# Antibody substitutions against a DUF2958 domain-containing protein

The target is a DUF2958 domain-containing protein from Sphingomonadales.

Target sequence: MMNIRREVEARLKGFPLYSQEKLADPIVHCKLFHAYGSATWYLTEFDGQDIAFGYVTGMVADEWGYVAISELEALRIAKTIPRIECDVHFRPIIFSKLRIQEGF

Starting Fv, with heavy (HC) and light (LC) chains each numbered sequentially: VH: QVQLQETGGGLVQPGGSMKISCVTSGFTLSKYYMSWVRQSPGKGLEWVAEIDGPSSGATTYYAPSVKGRFTVSRDDSQNMVYLQMNNLRAEDTGIYYCAQLDYDYRALDYWGQGTTVTVSS VL: DIVLTQTPLTLPVSPGQRATISCRASQSLNNRYGIFLNWYQQKPGQPPKLLVHAVSNLASGVPARFSGSGSGTDFTLTIHPVEPEDFATYYCQQHQGGTMTFGGGTKLEIK

All structures and binding effects described here are computed predictions, not laboratory measurements.

## Design 1: HC Y33F and LC G98A

In the starting Fv, the first baseline, HC Tyr33 lies against target Leu17 and Asp47 and hydrogen-bonds to the aspartate. LC Gly98 grazes target Tyr18. The design is predicted to bind far worse and has no reliable placement on the target. Phenylalanine lacks the hydroxyl that can bond to Asp47, a plausible cause, although the alanine may contribute.

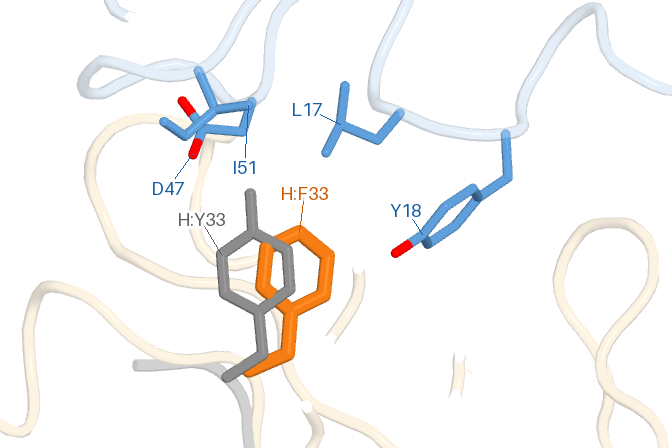
HC Y33F, laid onto the baseline pose near target Leu17, Tyr18 and Asp47, with the old side chain gray, the new one orange and target residues blue. The close-ups each come from a single predicted structure, whose polar contacts are dashed; the discussion ignores those that don't recur across predictions.

## Design 2: HC Y33R, LC R32H and LC G98R

Alongside HC Tyr33 and LC Gly98, this design replaces LC Arg32, which hydrogen-bonds to the backbone of target Leu23 and touches Pro26 and Trp64. It ranks far lower, with no dependable pose. Arginine could in principle pair with target Asp47, but it may fit poorly where a flat ring sat.

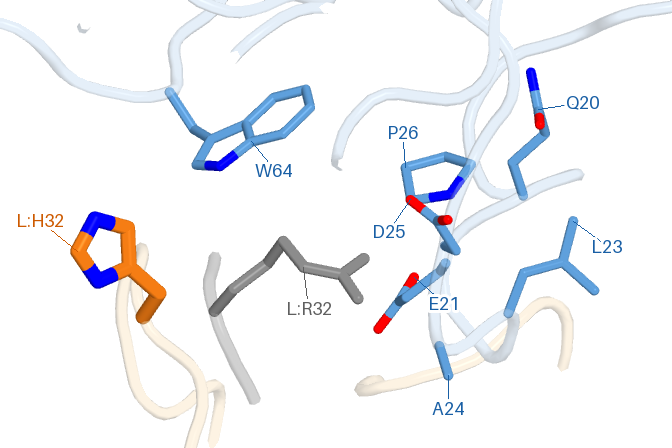
LC R32H, laid onto the baseline pose near target Leu23, Pro26 and Trp64.

## Design 3: HC T59V, HC R106Q and LC G98R

HC Thr59 touches target Pro16, and LC Gly98 skims Tyr18. HC Arg106 rests on target Tyr18, forms a salt bridge with Glu21 and hydrogen-bonds to Tyr66. Replacing all three is predicted to diminish binding sharply, and the complex becomes uncertain. Neutral glutamine cannot keep the salt bridge, which may explain part of the loss.

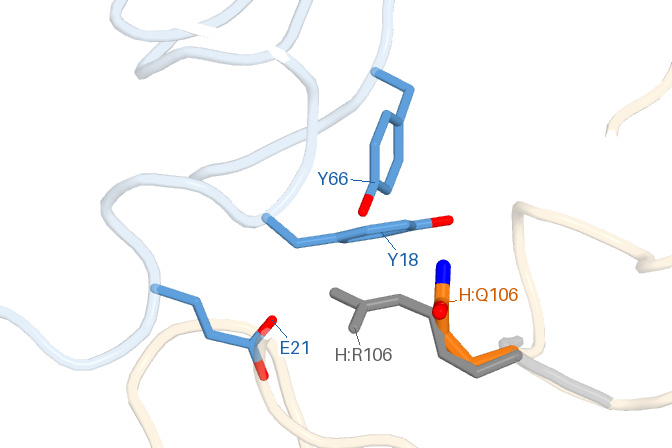
HC R106Q, laid onto the baseline pose near target Tyr18, Glu21 and Tyr66.

## Design 4: HC Y33F, LC N31K and LC Y33V

Each chain has a Tyr33. The HC residue bonds to target Asp47, while the LC residue contacts target Glu21, Phe53 and Trp64. LC Asn31 brushes target Glu21. This combination is expected to be a much weaker binder, and its orientation is unresolved. Valine is probably too short to reach the target's aromatic rings, and the HC hydroxyl is missing again.

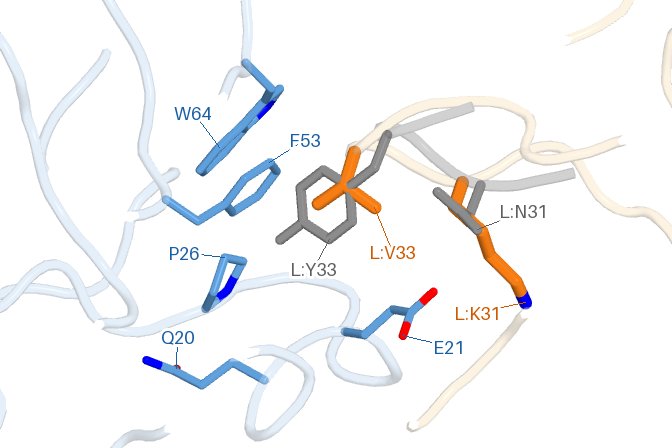
LC Y33V and LC N31K near target Glu21, Phe53 and Trp64.

## Design 5: LC R32S and LC F36M

LC Arg32 reaches target Leu23, Pro26 and Trp64, whereas LC Phe36 has only marginal contact with Glu21. The pair ranks far below the baseline and yields no trustworthy complex. Serine offers little surface to cover Trp64, and losing the phenylalanine might also unsettle the antibody loop.

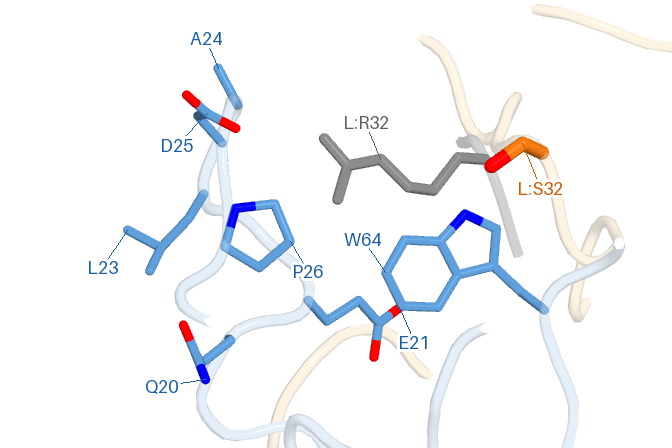
LC R32S, laid onto the baseline pose near target Leu23, Pro26 and Trp64.

## Design 6: HC R106M, LC N31S and LC Y33F

All three original residues meet target Glu21: HC Arg106 by a salt bridge, LC Tyr33 by packing and LC Asn31 only lightly. The design is predicted to bind much worse, without a settled pose. Methionine keeps much of arginine's length but none of its charge, and the LC ring loses its hydroxyl, so the acid may be left short of polar partners.

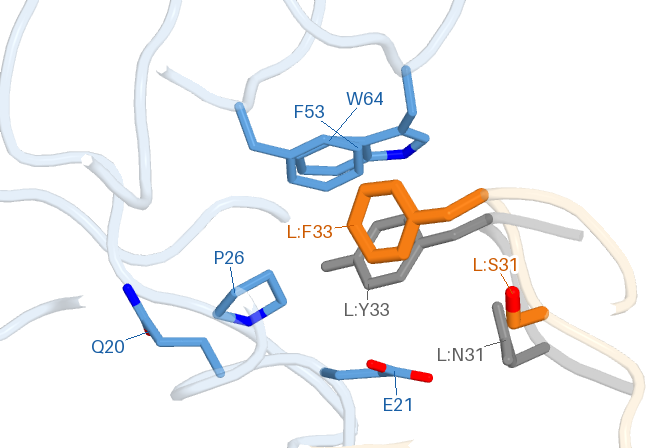
LC Y33F and LC N31S, laid onto the baseline pose near target Glu21, Phe53 and Trp64.

## Design 7: HC Y33N and LC G98Y

These substitutions replace the HC ring beside target Leu17 and Asp47 and the LC glycine near Tyr18. The result ranks lower, and its position on the target is unclear. Asparagine can donate a hydrogen bond but probably lacks tyrosine's reach and packing surface.

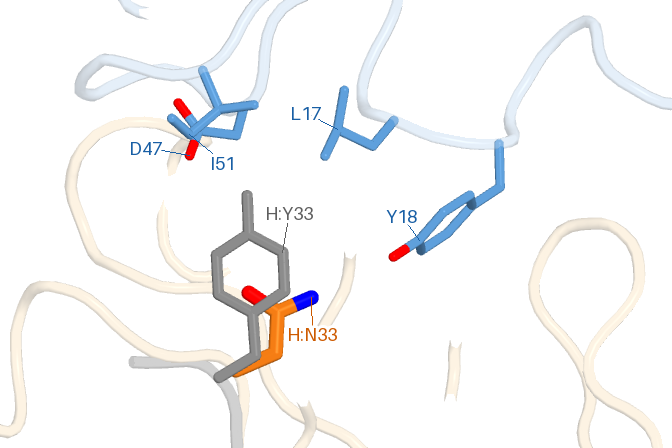
HC Y33N, laid onto the baseline pose near target Leu17, Tyr18 and Asp47.

## Design 8: HC Y33F, HC D52Y and HC R106Y

HC Asp52, at the fringe of target Tyr18, changes together with the HC partners of target Asp47 and Glu21. A much weaker binder is expected, and no credible pose emerges. Removing polar partners from both target acids is a likely cost, though the effect of the added bulk cannot be separated.

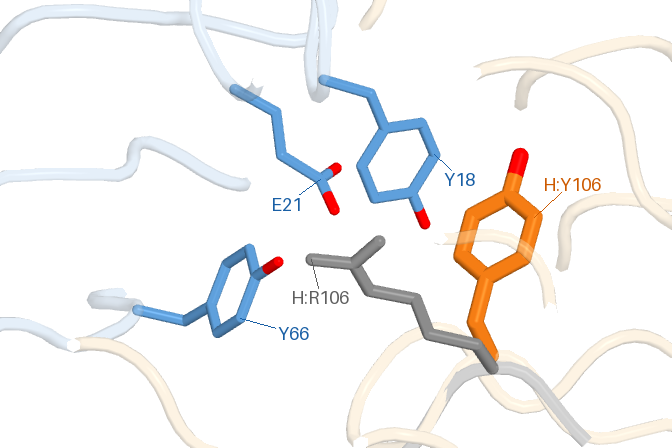
HC R106Y, laid onto the baseline pose near target Tyr18, Glu21 and Tyr66.

## Design 9: HC D52I, HC G57D and LC Y33R

HC Asp52 scarcely reaches target Tyr18, HC Gly57 has no lasting contact, and LC Tyr33 lies against target Glu21, Phe53 and Trp64. Together the substitutions are predicted to boost binding, and this design becomes the baseline.

HC Ile52 now presses against target Tyr18, while HC Asp57 makes no consistent contact. LC Arg33 gives up target Trp64, keeps Glu21 and Phe53, and adds a salt bridge to Glu45. LC Asn31 closes on target Glu21, and LC Arg32 lets go of Leu23 and Pro26. Arginine seems to suit this site because its long stem can pack while its tip pairs with an acid, but the isoleucine may share the credit.

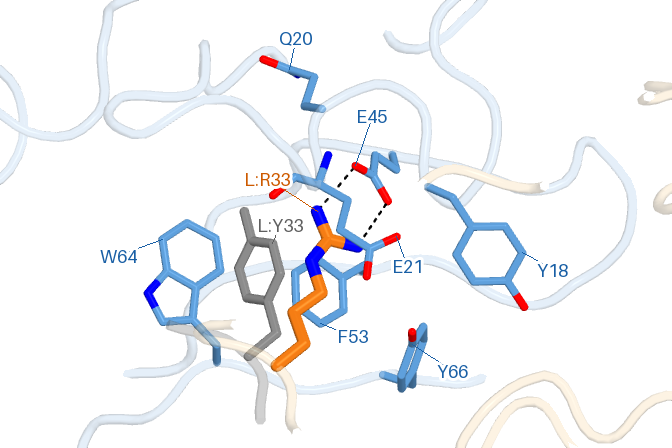
LC Y33R near target Glu21, Glu45, Phe53 and Trp64.

## Design 10: HC G53I and HC D104L

HC Gly53 sits at the edge of target Asp47 and Gln49, and HC Asp104 touches Tyr66. The design is predicted to bind far worse than the new baseline. HC Ile53 meets target Gln49 and HC Leu104 retains Tyr66, so the contacts do not explain the drop. The loop may need glycine's backbone freedom.

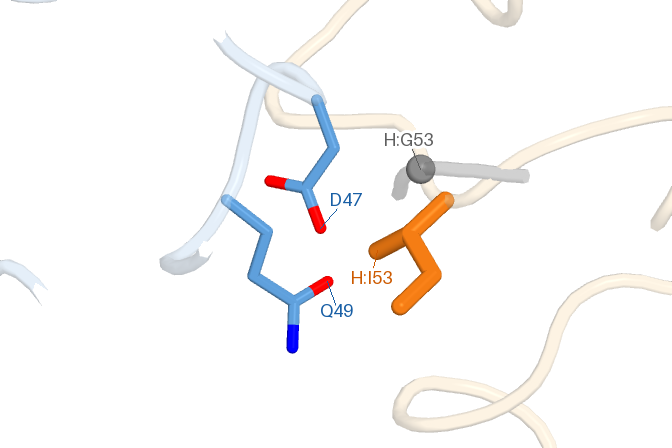
HC G53I near target Asp47 and Gln49.

## Design 11: HC G53I, HC D104L and LC R32I

The same HC pair is joined by a substitution at LC Arg32, which in this baseline hydrogen-bonds to the backbone of target Ala24. The design ranks lower, though by less than design 10. The new HC residues again touch target Gln49 and Tyr66, HC Pro54 loses Gly48, and LC Ile32 settles against Trp64. Only R32I distinguishes the two designs, suggesting that nonpolar contact with the tryptophan helps.

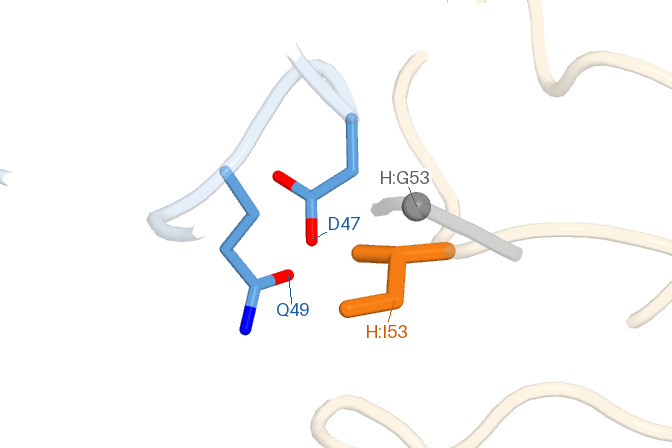
HC G53I near target Asp47 and Gln49.

## Design 12: HC E50L and LC R32I

HC Glu50 lightly touches target Tyr18, and LC Arg32 bonds to the backbone of target Ala24. This design is expected to be a stronger binder, and both substitutions enter the baseline.

LC Ile32 again lies against target Trp64. HC Leu50 remains peripheral, but HC Tyr33 gains contact with target Tyr18. Covering the tryptophan with a branched hydrocarbon probably outweighs the lost hydrogen bond. Removing a negative charge near an acidic target surface may also help.

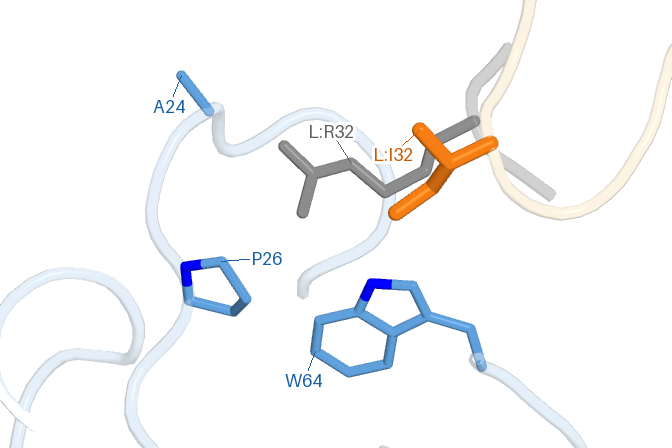
LC R32I near target Ala24, Pro26 and Trp64.

## Design 13: HC Y33L, HC L101A and LC I32K

HC Tyr33 now contacts target Leu17, Tyr18 and Asp47, HC Leu101 skirts Tyr18, and LC Ile32 covers Trp64. Changing them is predicted to diminish binding. HC Leu33 keeps only target Tyr18, HC Ala101 falls out of contact, and LC Lys32 merely grazes Ala24. HC Ile52 picks up target Tyr18 and Asp47, apparently too little to offset the lost hydrogen bond and tryptophan contact.

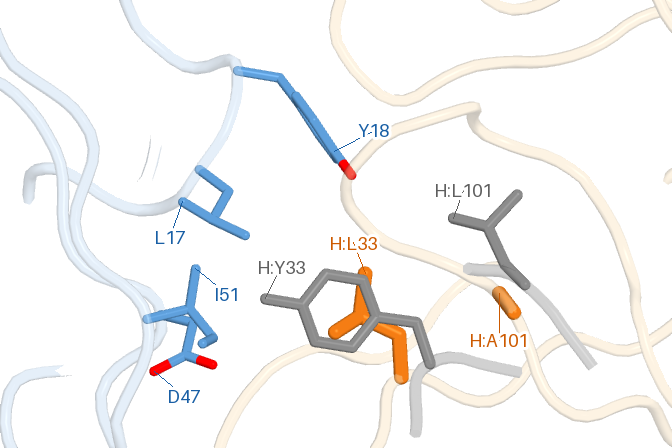
HC Y33L and HC L101A near target Leu17, Tyr18 and Asp47.

## Design 14: HC I52M and LC G98R

In the present baseline HC Ile52 rests against target Leu17, and LC Gly98 brushes Tyr18 and Glu21. The design is predicted to bind worse. HC Met52 spreads across target Leu17, Tyr18 and Asp47, LC Arg98 reaches Ser19, and further contacts appear nearby. However, HC Tyr33 loses target Tyr18, HC Thr59 loses Pro16, and the HC Tyr103 backbone no longer bonds to Tyr18. The longer side chains may displace the target loop.

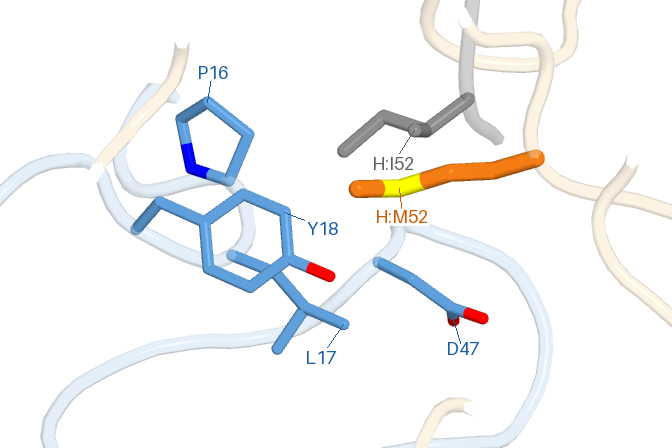
HC I52M near target Pro16, Leu17, Tyr18 and Asp47.

## Design 15: HC I52K, HC R106N and LC H95Y

HC Ile52 touches target Leu17. HC Arg106 and LC His95 both meet target Tyr18, and the arginine also pairs with Glu21. The design ranks far lower and cannot be placed with confidence. Likely costs include the lost salt bridge and a charge introduced beside a leucine.

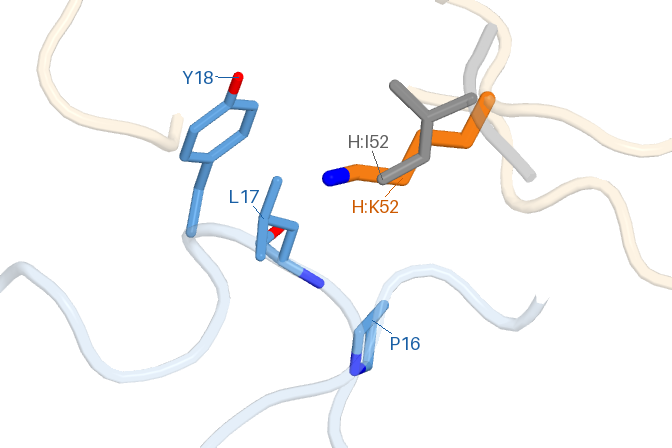
HC I52K, laid onto the baseline pose near target Pro16, Leu17 and Tyr18.

## Design 16: HC G53R and LC G98S

Both glycines make only glancing contact, HC Gly53 with target Asp47 and Gln49, and LC Gly98 with Tyr18 and Glu21. Giving them side chains is predicted to diminish binding greatly. HC Arg53 touches target Gln49 without pairing with Asp47, LC Ser98 meets Tyr18, and LC Arg33 gains bonds to the target backbone. Yet the same contacts disappear as in design 14. Both designs replace LC Gly98, hinting that even a small side chain there shifts the fit.

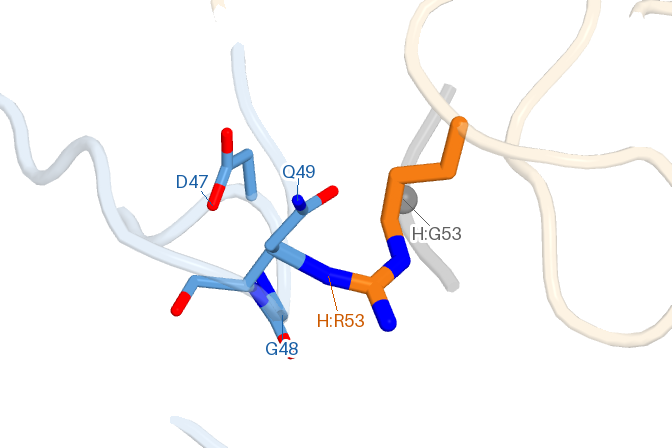
HC G53R near target Asp47, Gly48 and Gln49.

## Design 17: HC Y33F, LC G98Y and LC T99V

HC Tyr33 bonds to target Asp47, LC Gly98 borders Tyr18 and Glu21, and LC Thr99 just reaches Lys22. A weaker binder is expected. HC Phe33 contacts target Leu17 and Ile51 but loses Asp47 and Tyr18. LC Tyr98 meets target Tyr18, while LC Val99 has no stable partner. Despite added packing elsewhere, HC Thr59 loses target Pro16, HC Asp104 loses Tyr66, and the HC Tyr103 backbone bond disappears again. The missing hydroxyl and crowding at LC position 98 may both contribute.

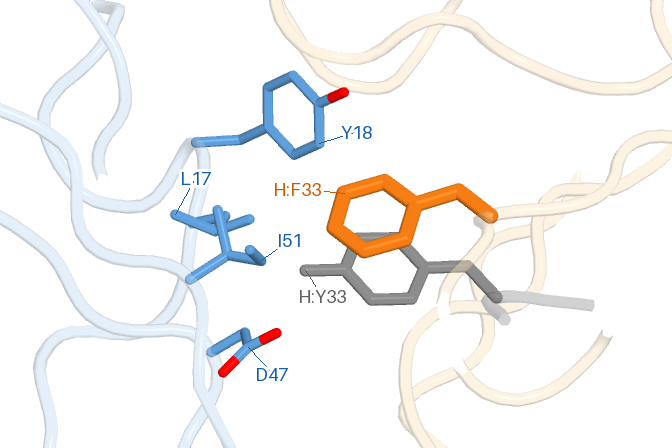
HC Y33F near target Leu17, Tyr18, Asp47 and Ile51.

## The resulting antibody

Design 12 is the best overall, carrying HC E50L, D52I and G57D with LC R32I and Y33R. It is predicted to bind far better than the starting Fv, with moderate confidence in the modelled interface.

Final sequence: VH: QVQLQETGGGLVQPGGSMKISCVTSGFTLSKYYMSWVRQSPGKGLEWVALIIGPSSDATTYYAPSVKGRFTVSRDDSQNMVYLQMNNLRAEDTGIYYCAQLDYDYRALDYWGQGTTVTVSS VL: DIVLTQTPLTLPVSPGQRATISCRASQSLNNIRGIFLNWYQQKPGQPPKLLVHAVSNLASGVPARFSGSGSGTDFTLTIHPVEPEDFATYYCQQHQGGTMTFGGGTKLEIK

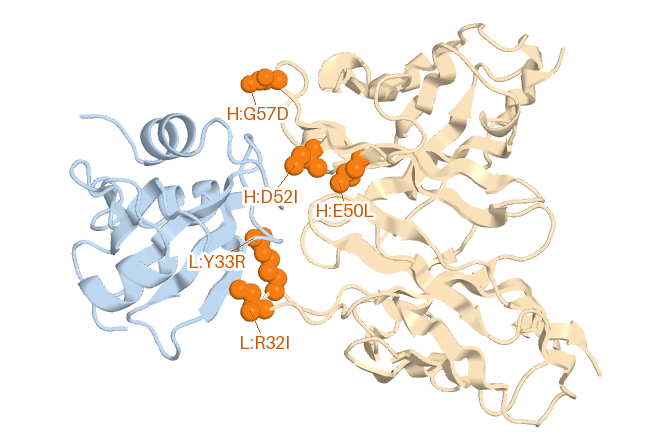
The final complex, with the target pale blue, the antibody pale orange and side chains that differ from the start as orange spheres.

## What the target wants from a binder

The predictions favor nonpolar packing around target Leu17, Tyr18 and Trp64, together with polar partners for the nearby acids. Tyrosine at HC position 33 supplies both a ring and a hydrogen bond to target Asp47. Arginines at HC 106 and LC 33 pair with target Glu21 and Glu45, respectively. Isoleucine suits LC 32 against target Trp64 and HC 52 beside Leu17. HC Tyr103, HC Tyr61 and LC His95 help hold the target loop carrying Tyr18, while LC Asn31 and the LC Gly97 backbone bond to target Glu21.

The predictions disfavor replacing HC Tyr33 or HC Arg106, putting lysine at either isoleucine position, and adding side chains at HC Gly53 or LC Gly98. Because these substitutions came in groups, their individual costs remain inferences. New contacts are favored when they leave the existing hold on the target's Pro16 to Tyr18 segment intact.